The target was a RelE/ParE family toxin from a type II toxin-antitoxin system: MTYTVLLPPKAAHSIDKIGEPMRTRIKERLAELKEDPEKKGSRLRHTEFWRLRIGDYRAIYELKRERRQVIVLYVGHRRNVYDDFSRIL

The starting design was a 90-residue minibinder: SEYRRTLNELGEGLQEFERLSGVNVSRILFDVGWLLDDDDPPSNEQRLIIRIIGRRVRRAYNRARQSNRRISRVYRRMRRLLRRLLRLVQ

Modelled complex:
Amino acid sequence: MTYTVLLPPKAAHSIDKIGEPMRTRIKERLAELKEDPEKKGSRLRHTEFWRLRIGDYRAIYELKRERRQVIVLYVGHRRNVYDDFSRIL
Amino acid sequence: SEYRRTLNELGEGLQEFERLSGVNVSRILFDVGWLLDDDDPPSNEQRLIIRIIGRRVRRAYNRARQSNRRISRVYRRMRRLLRRLLRLVQ
Repeated sequence: MTYTVLLPPKAAHSIDKIGEPMRTRIKERLAELKEDPEKKGSRLRHTEFWRLRIGDYRAIYELKRERRQVIVLYVGHRRNVYDDFSRIL
Repeated sequence: SEYRRTLNELGEGLQEFERLSGVNVSRILFDVGWLLDDDDPPSNEQRLIIRIIGRRVRRAYNRARQSNRRISRVYRRMRRLLRRLLRLVQ
């Protein structure tokens, strides 16, 4: 069954800051989460968050299984995403 | 591996600490989960994050002002686990 991938404003803004061609590649990888989001990424143990690797970039997302939604929370370069997302929490 | 088992024990300790103290540890659990993910980050990155966890655990303990023997015991265990993690990431 297919999931809806949602990009709330903060996540959309984080992607908009990334230059081409990586921004397009990221959007393509995020669209793949419509199918089997549990297999495409991995759950951060002890949390409700999931992580998807996209080259040197990482996307953090939540799964709302009841509503079949993937909510993308943040996207950033692997060197920055830990620190940036930790600040948002 | 010992590294991953130690991280899991730390995560469990954090959950126990939160239950006993009422102090929110969600940010610290995120740090632990980040290290436990299937990525093999460079040793320098692992050490940096473990040190961040150490500072945050100490701050969480300081916020738990109503320390009792169980909270203190869990805290001391987490400190030992953190020291072990630093030894394992060389």

The site combined a hydrophobic patch (target L44, F49, I60, V81, Y82, F85 and L89) with a basic region (target R45, R51, R53 and R58). Binder helix 2 laid F30 and W34 on the patch, while its D37 and the following loop's D39 paired with arginines. Helix 1 ran past target R45 and H46, and helix 3 reached target Y82.

Nothing was assayed, so all structures and binding effects here are model predictions. Each design was made from, and compared with, the best one so far, called the reference. All edits were to the binder.

## Design 1: E12D

E12D in helix 1 scored below the reference. The glutamate had only grazed target H46. The shorter aspartate kept the charge, but the complex could not be modelled reliably, so the contacts offered no explanation.

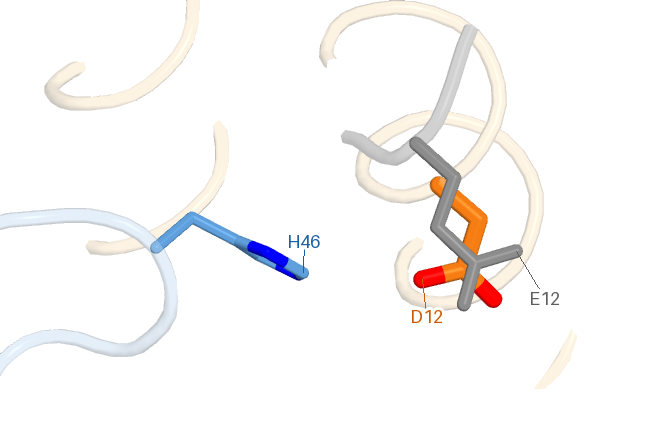
E12D beside target H46, with the old side chain gray, the new one orange and target residues blue. Dashes in these pictures mark polar contacts in a single prediction; some don't hold up in repeat predictions, and the text doesn't count them.

## Design 2: D38G

D38G, in the loop after helix 2, was predicted to strengthen binding greatly and became the reference. The aspartate had no consistent target partner, and the glycine sat lightly against target R51 and R53. Binder Q15 gained a hydrogen bond to target H46, while binder D39 lost its packing against target R53. Glycine probably helped by giving the loop room or backbone freedom beside the arginines.

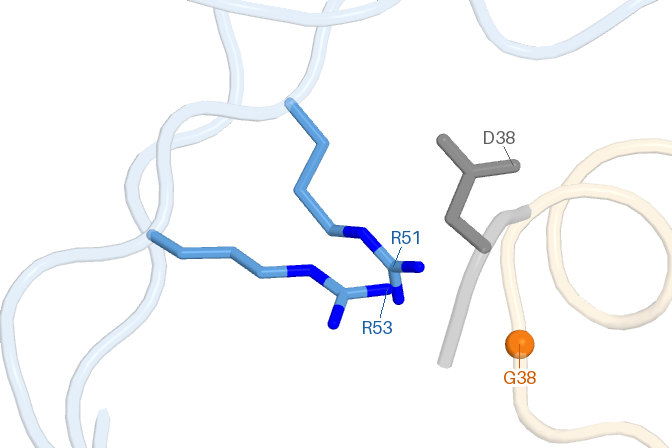
D38G with target R51 and R53, the old binder overlaid on the new pose.

## Design 3: R4E

R4E in helix 1 was computed to be favorable and was kept. The arginine had made no lasting contact, whereas the glutamate just reached target R45, plausibly turning repulsion into attraction. Binder D37 also gained a salt bridge, packing and a hydrogen bond to that arginine's backbone. In exchange, binder N8 lost its hydrogen bond to target R45, and binder Q15 and L29 loosened from target H46.

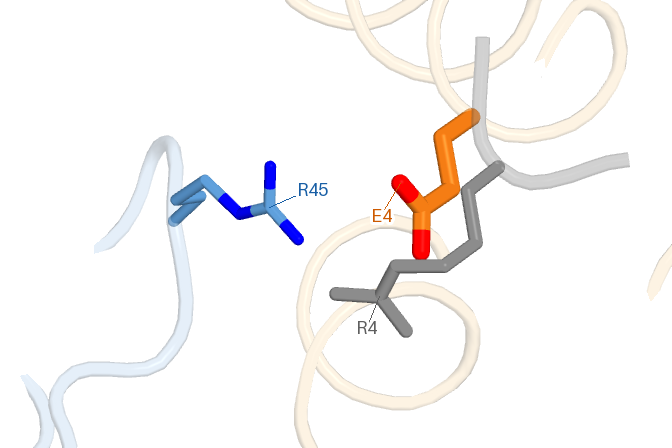
R4E beside target R45.

## Design 4: G11V

G11V in helix 1 was predicted to destabilize the complex severely. Valine rested against target H46, which glycine had only skimmed, but the binder loop lost the G38 backbone hydrogen bond to target R51 and the D39 salt bridge to target R78. The added bulk may have shifted how the binder sat.

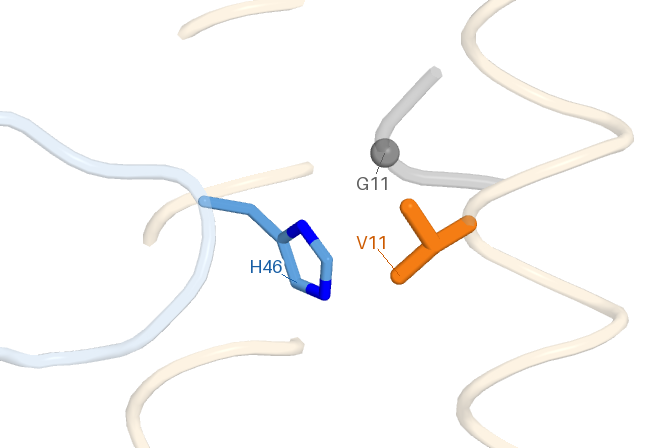
G11V beside target H46.

## Design 5: G11E and E12Q

Together, G11E and E12Q scored far below the reference. Binder E11 formed a salt bridge with target R45 and a hydrogen bond to target H46, while Q12 had no regular partner. Binder F30, however, lost contact with target L44 and F49. The polar gains may have come at the expense of hydrophobic fit, though neither edit was isolated.

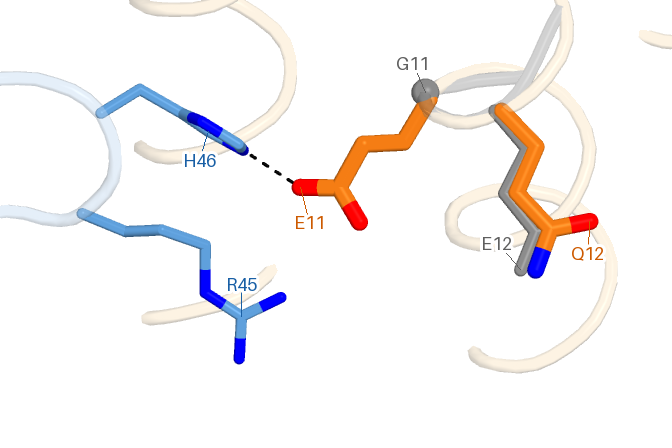
G11E and E12Q with target R45 and H46, the old binder overlaid on the new pose.

## Design 6: N8D and D37E

With N8D and D37E, the design was predicted to bind much more weakly. Binder position 8 kept its hydrogen bond to target H46. In helix 2, E37 retained the salt bridge to target R45 but lost the packing against it and the hydrogen bond to its backbone. That suggested side-chain length mattered here, although N8D could have contributed.

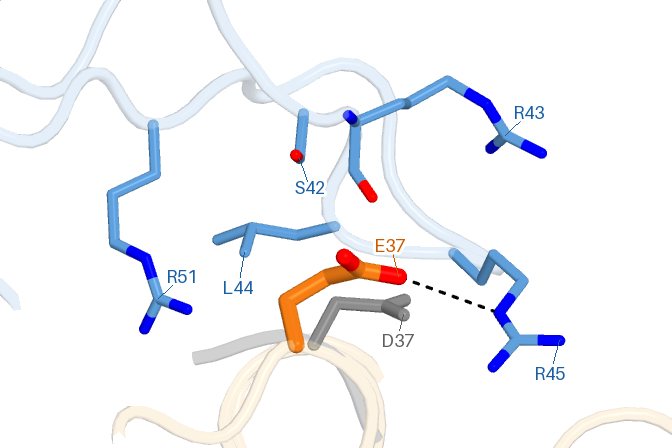
D37E among target S42, R43, L44, R45 and R51.

## Design 7: G33V and L36W

The helix 2 pair G33V and L36W was computed to be highly unfavorable. Binder G33 had lain close to target L44, R45 and T47, and binder L36 against R45. No trustworthy pose emerged, so crowding of this target loop by the larger side chains remained a guess.

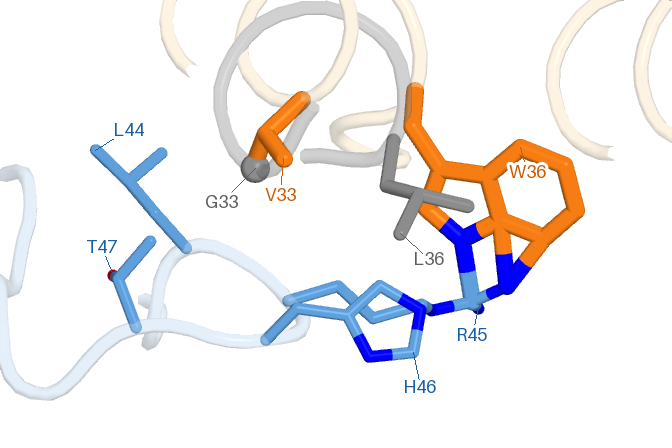
G33V and L36W with target L44, R45, H46 and T47.

## Design 8: S26R

S26R in helix 2 was predicted to stabilize the complex and was carried forward. Serine had made no stable contact, but arginine formed a salt bridge with target E48 and lay against target F49. A long basic side chain likely suited this spot by offering methylenes to the ring and a charge to the acid.

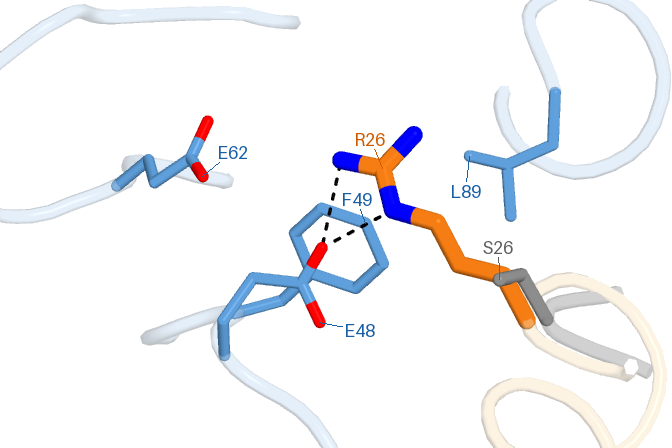
S26R with target E48, F49, E62 and L89.

## Design 9: Q15L and D31W

Combining Q15L with D31W was predicted to weaken binding sharply. Binder position 15 stayed at the fringe of target H46. In helix 2, W31 touched target Y82, F85 and S86 but gave up the aspartate's hydrogen bond to Y82, and binder F30 and W34 both lost that tyrosine. The indole may have displaced its neighbors, although it was not tested alone.

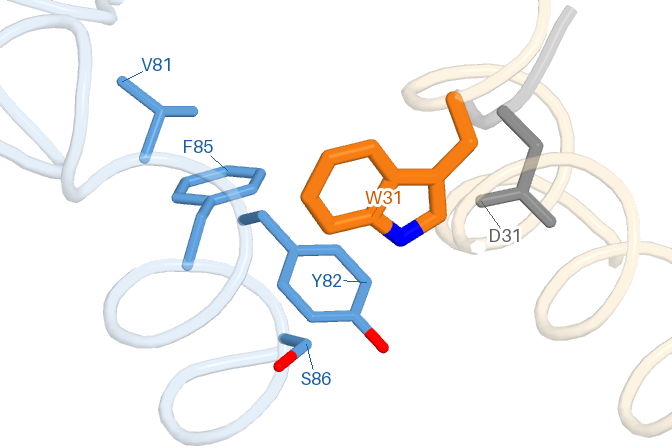
D31W with target V81, Y82, F85 and S86.

## Design 10: R26F

R26F scored far below the reference. Phenylalanine kept the contact with target F49 and added one with target L89, but could not make the salt bridge to target E48. Extra hydrophobic contact apparently did not replace a flexible, positively charged side chain.

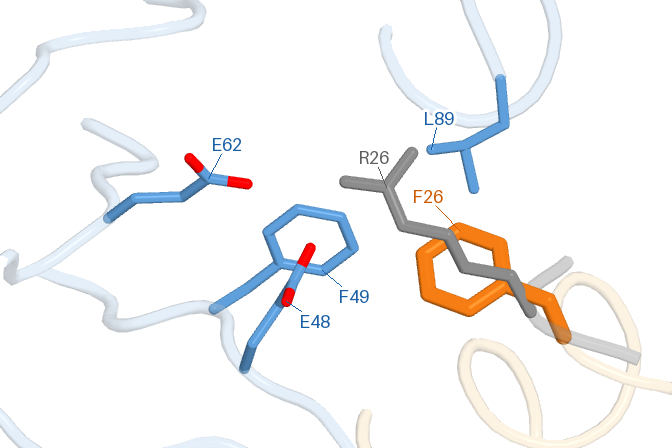
R26F with target E48, F49, E62 and L89.

## Design 11: G38D and D39E

The loop edits G38D and D39E were predicted to destabilize the complex greatly. Binder position 38 lost its backbone hydrogen bond to target R51, and E39 made neither of the aspartate's salt bridges to target R51 and R58. Binder D37 also let go of target R45. This fitted the earlier preference for glycine, leaving the share due to D39E uncertain.

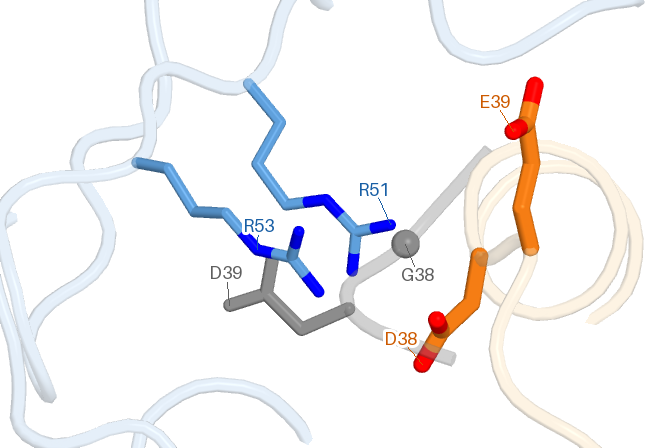
G38D and D39E with target R51 and R53, the old binder overlaid on the new pose.

## Design 12: I52V

I52V in helix 3 scored about level with the reference and was not kept. Both side chains only brushed target Y82, so the missing methyl group probably contributed little.

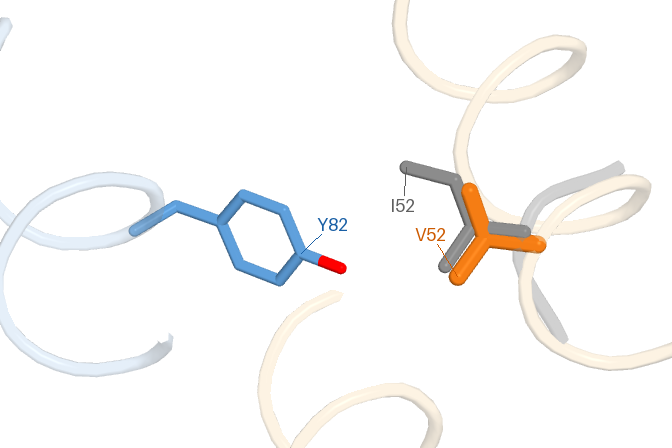
I52V beside target Y82.

## Design 13: R26K and L48R

The design with R26K and L48R was predicted to bind more tightly and became the reference. Binder K26 stayed against target F49 without the salt bridge to target E48. In helix 3, R48 paired with target D83, where leucine had had no regular partner, and binder D39 regained target R78. The new charge pair was a plausible source of the gain, but the edits were not separated.

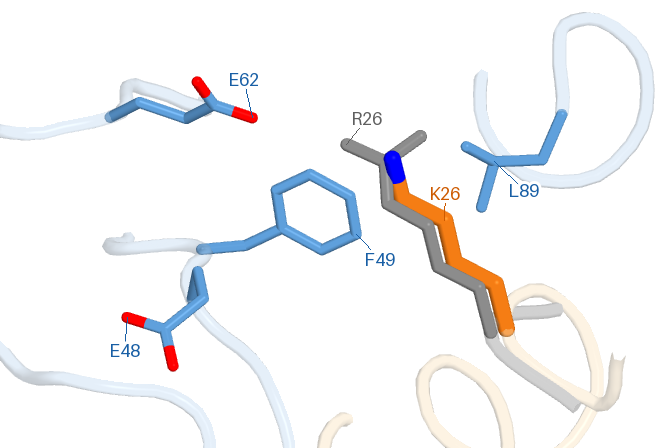
R26K with target E48, F49, E62 and L89.

## Design 14: L36V

L36V was computed to be strongly unfavorable. Valine touched target R45 as leucine had, and binder D39 lost packing against target R78 while gaining a salt bridge to target R53. These changes hardly explained so large a drop. Valine's shorter reach and lower helix propensity may have mattered.

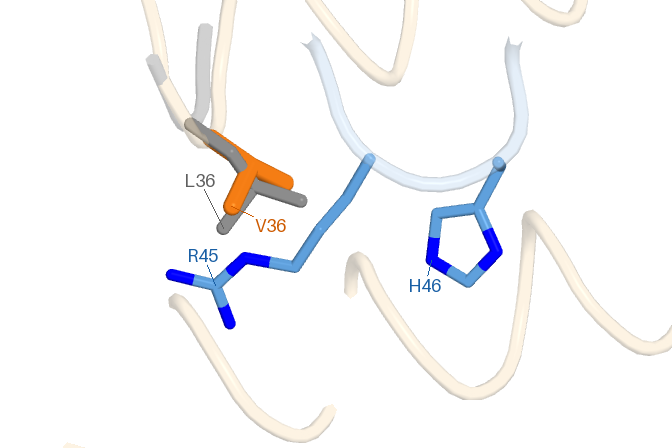
L36V beside target R45 and H46.

## Design 15: L36Y and D39Y

L36Y with D39Y was predicted to weaken binding greatly. Binder Y36 added a hydrogen bond to target R45, but Y39 lost the aspartate's salt bridges to target R58 and R78, and binder E4 lost its own to R45. Removing an acid from this basic region was probably costly, though either edit could have hurt.

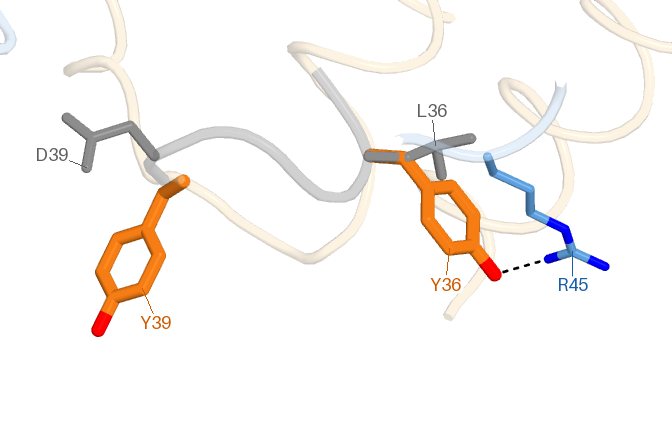
L36Y and D39Y with target R45, the old binder overlaid on the new pose.

## Design 16: G11V

Repeated on the current reference, G11V scored below it. Valine again pressed against target H46, and binder D39 lost its packing against target R78. As in design 4, bulk on helix 1 seemed to disturb the binder's loop.

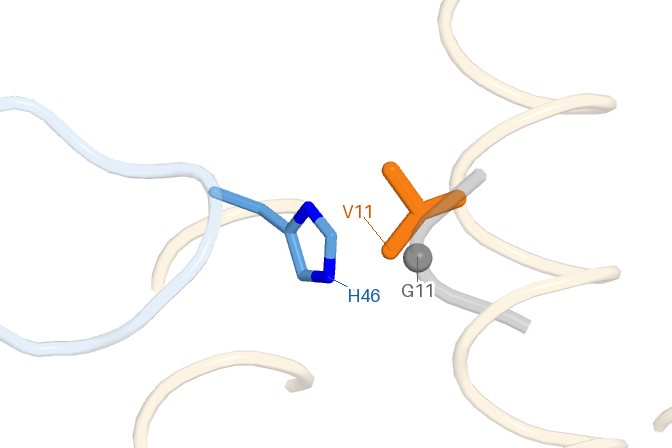
G11V next to target H46.

## Design 17: G11H

G11H was predicted to destabilize the complex. Histidine turned glycine's glancing contact with target H46 into packing and a hydrogen bond, yet binder D39 again stopped packing against target R78. Even a polar partner apparently did not repay the space it took.

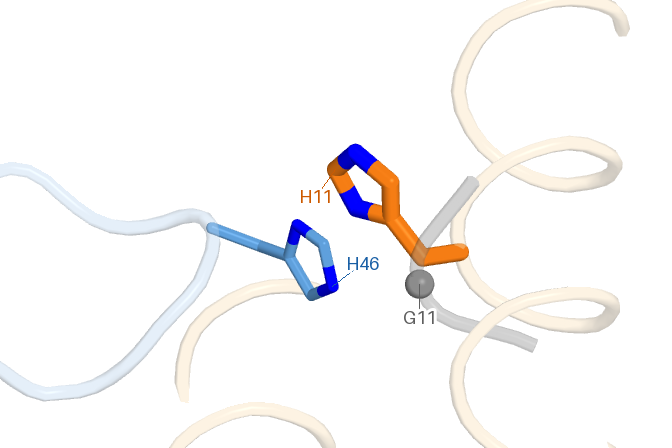
G11H beside target H46.

## Design 18: G11Y and E12S

With G11Y and E12S, the design was predicted to bind more weakly. Tyrosine lay against target H46, while serine lost the glutamate's faint contact with it. Packing between binder D39 and target R78 disappeared once more, consistent with a need for glycine at position 11, though E12S may have played a part.

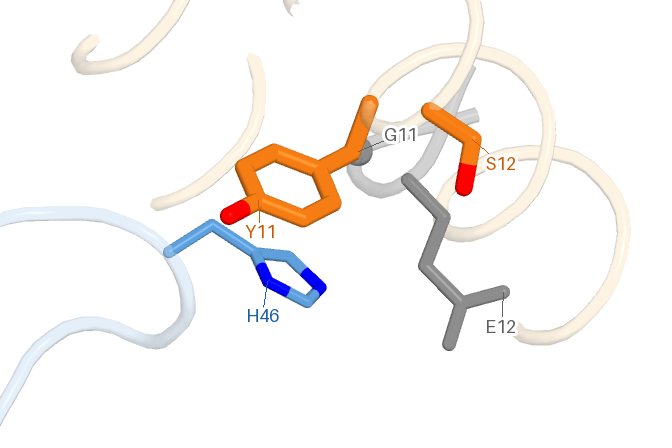
G11Y and E12S beside target H46.

## Design 19: L29M and I49E

L29M and I49E together were computed to be very unfavorable. Methionine in helix 2 made firmer contact with target H46 than leucine had, and binder E49 still touched target Y82. Binder R27 lost its hydrogen bond to the backbone of target L89. Partly burying a carboxylate in place of isoleucine could have been the penalty, but neither edit was tried alone.

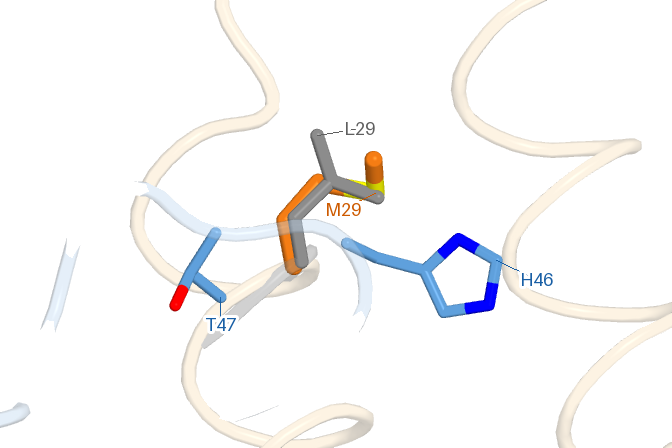
L29M beside target H46 and T47.

## What the predictions favored

Design 13 was the best overall and scored far above the start, carrying R4E, S26K, D38G and L48R: SEYERTLNELGEGLQEFERLSGVNVKRILFDVGWLLDGDDPPSNEQRRIIRIIGRRVRRAYNRARQSNRRISRVYRRMRRLLRRLLRLVQ

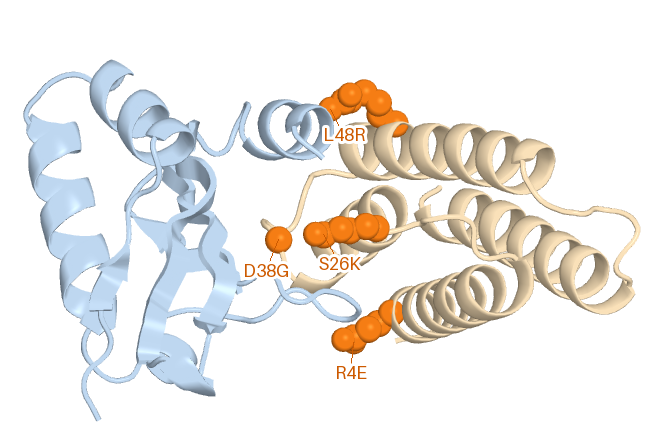
The final complex, with the target pale blue, the binder pale orange and side chains that differ from the start as orange spheres.

In the models, binder F30 and W34 covered the hydrophobic patch, with binder D31 and I49 also meeting target Y82. The two aromatics were never edited, so their importance was inferred from contacts alone.

Around that core, the predictions favored complementary charge. Binder E4 and D37 faced target R45, and binder D39 faced target R58 and R78. A long basic residue suited binder position 26, near target E48 and F49, and the best design paired binder R48 with target D83. Glycine was preferred at binder positions 11 and 38, and leucine at 36.

The predictions argued against adding a side chain at binder position 11, or using phenylalanine at 26 or valine at 36. Paired edits also cautioned, less conclusively, against bulk at 31 or 33, replacing the aspartates at 37 or 39, and an acid at 49. A new local contact often failed to help when the hydrophobic core or acidic loop lost its fit.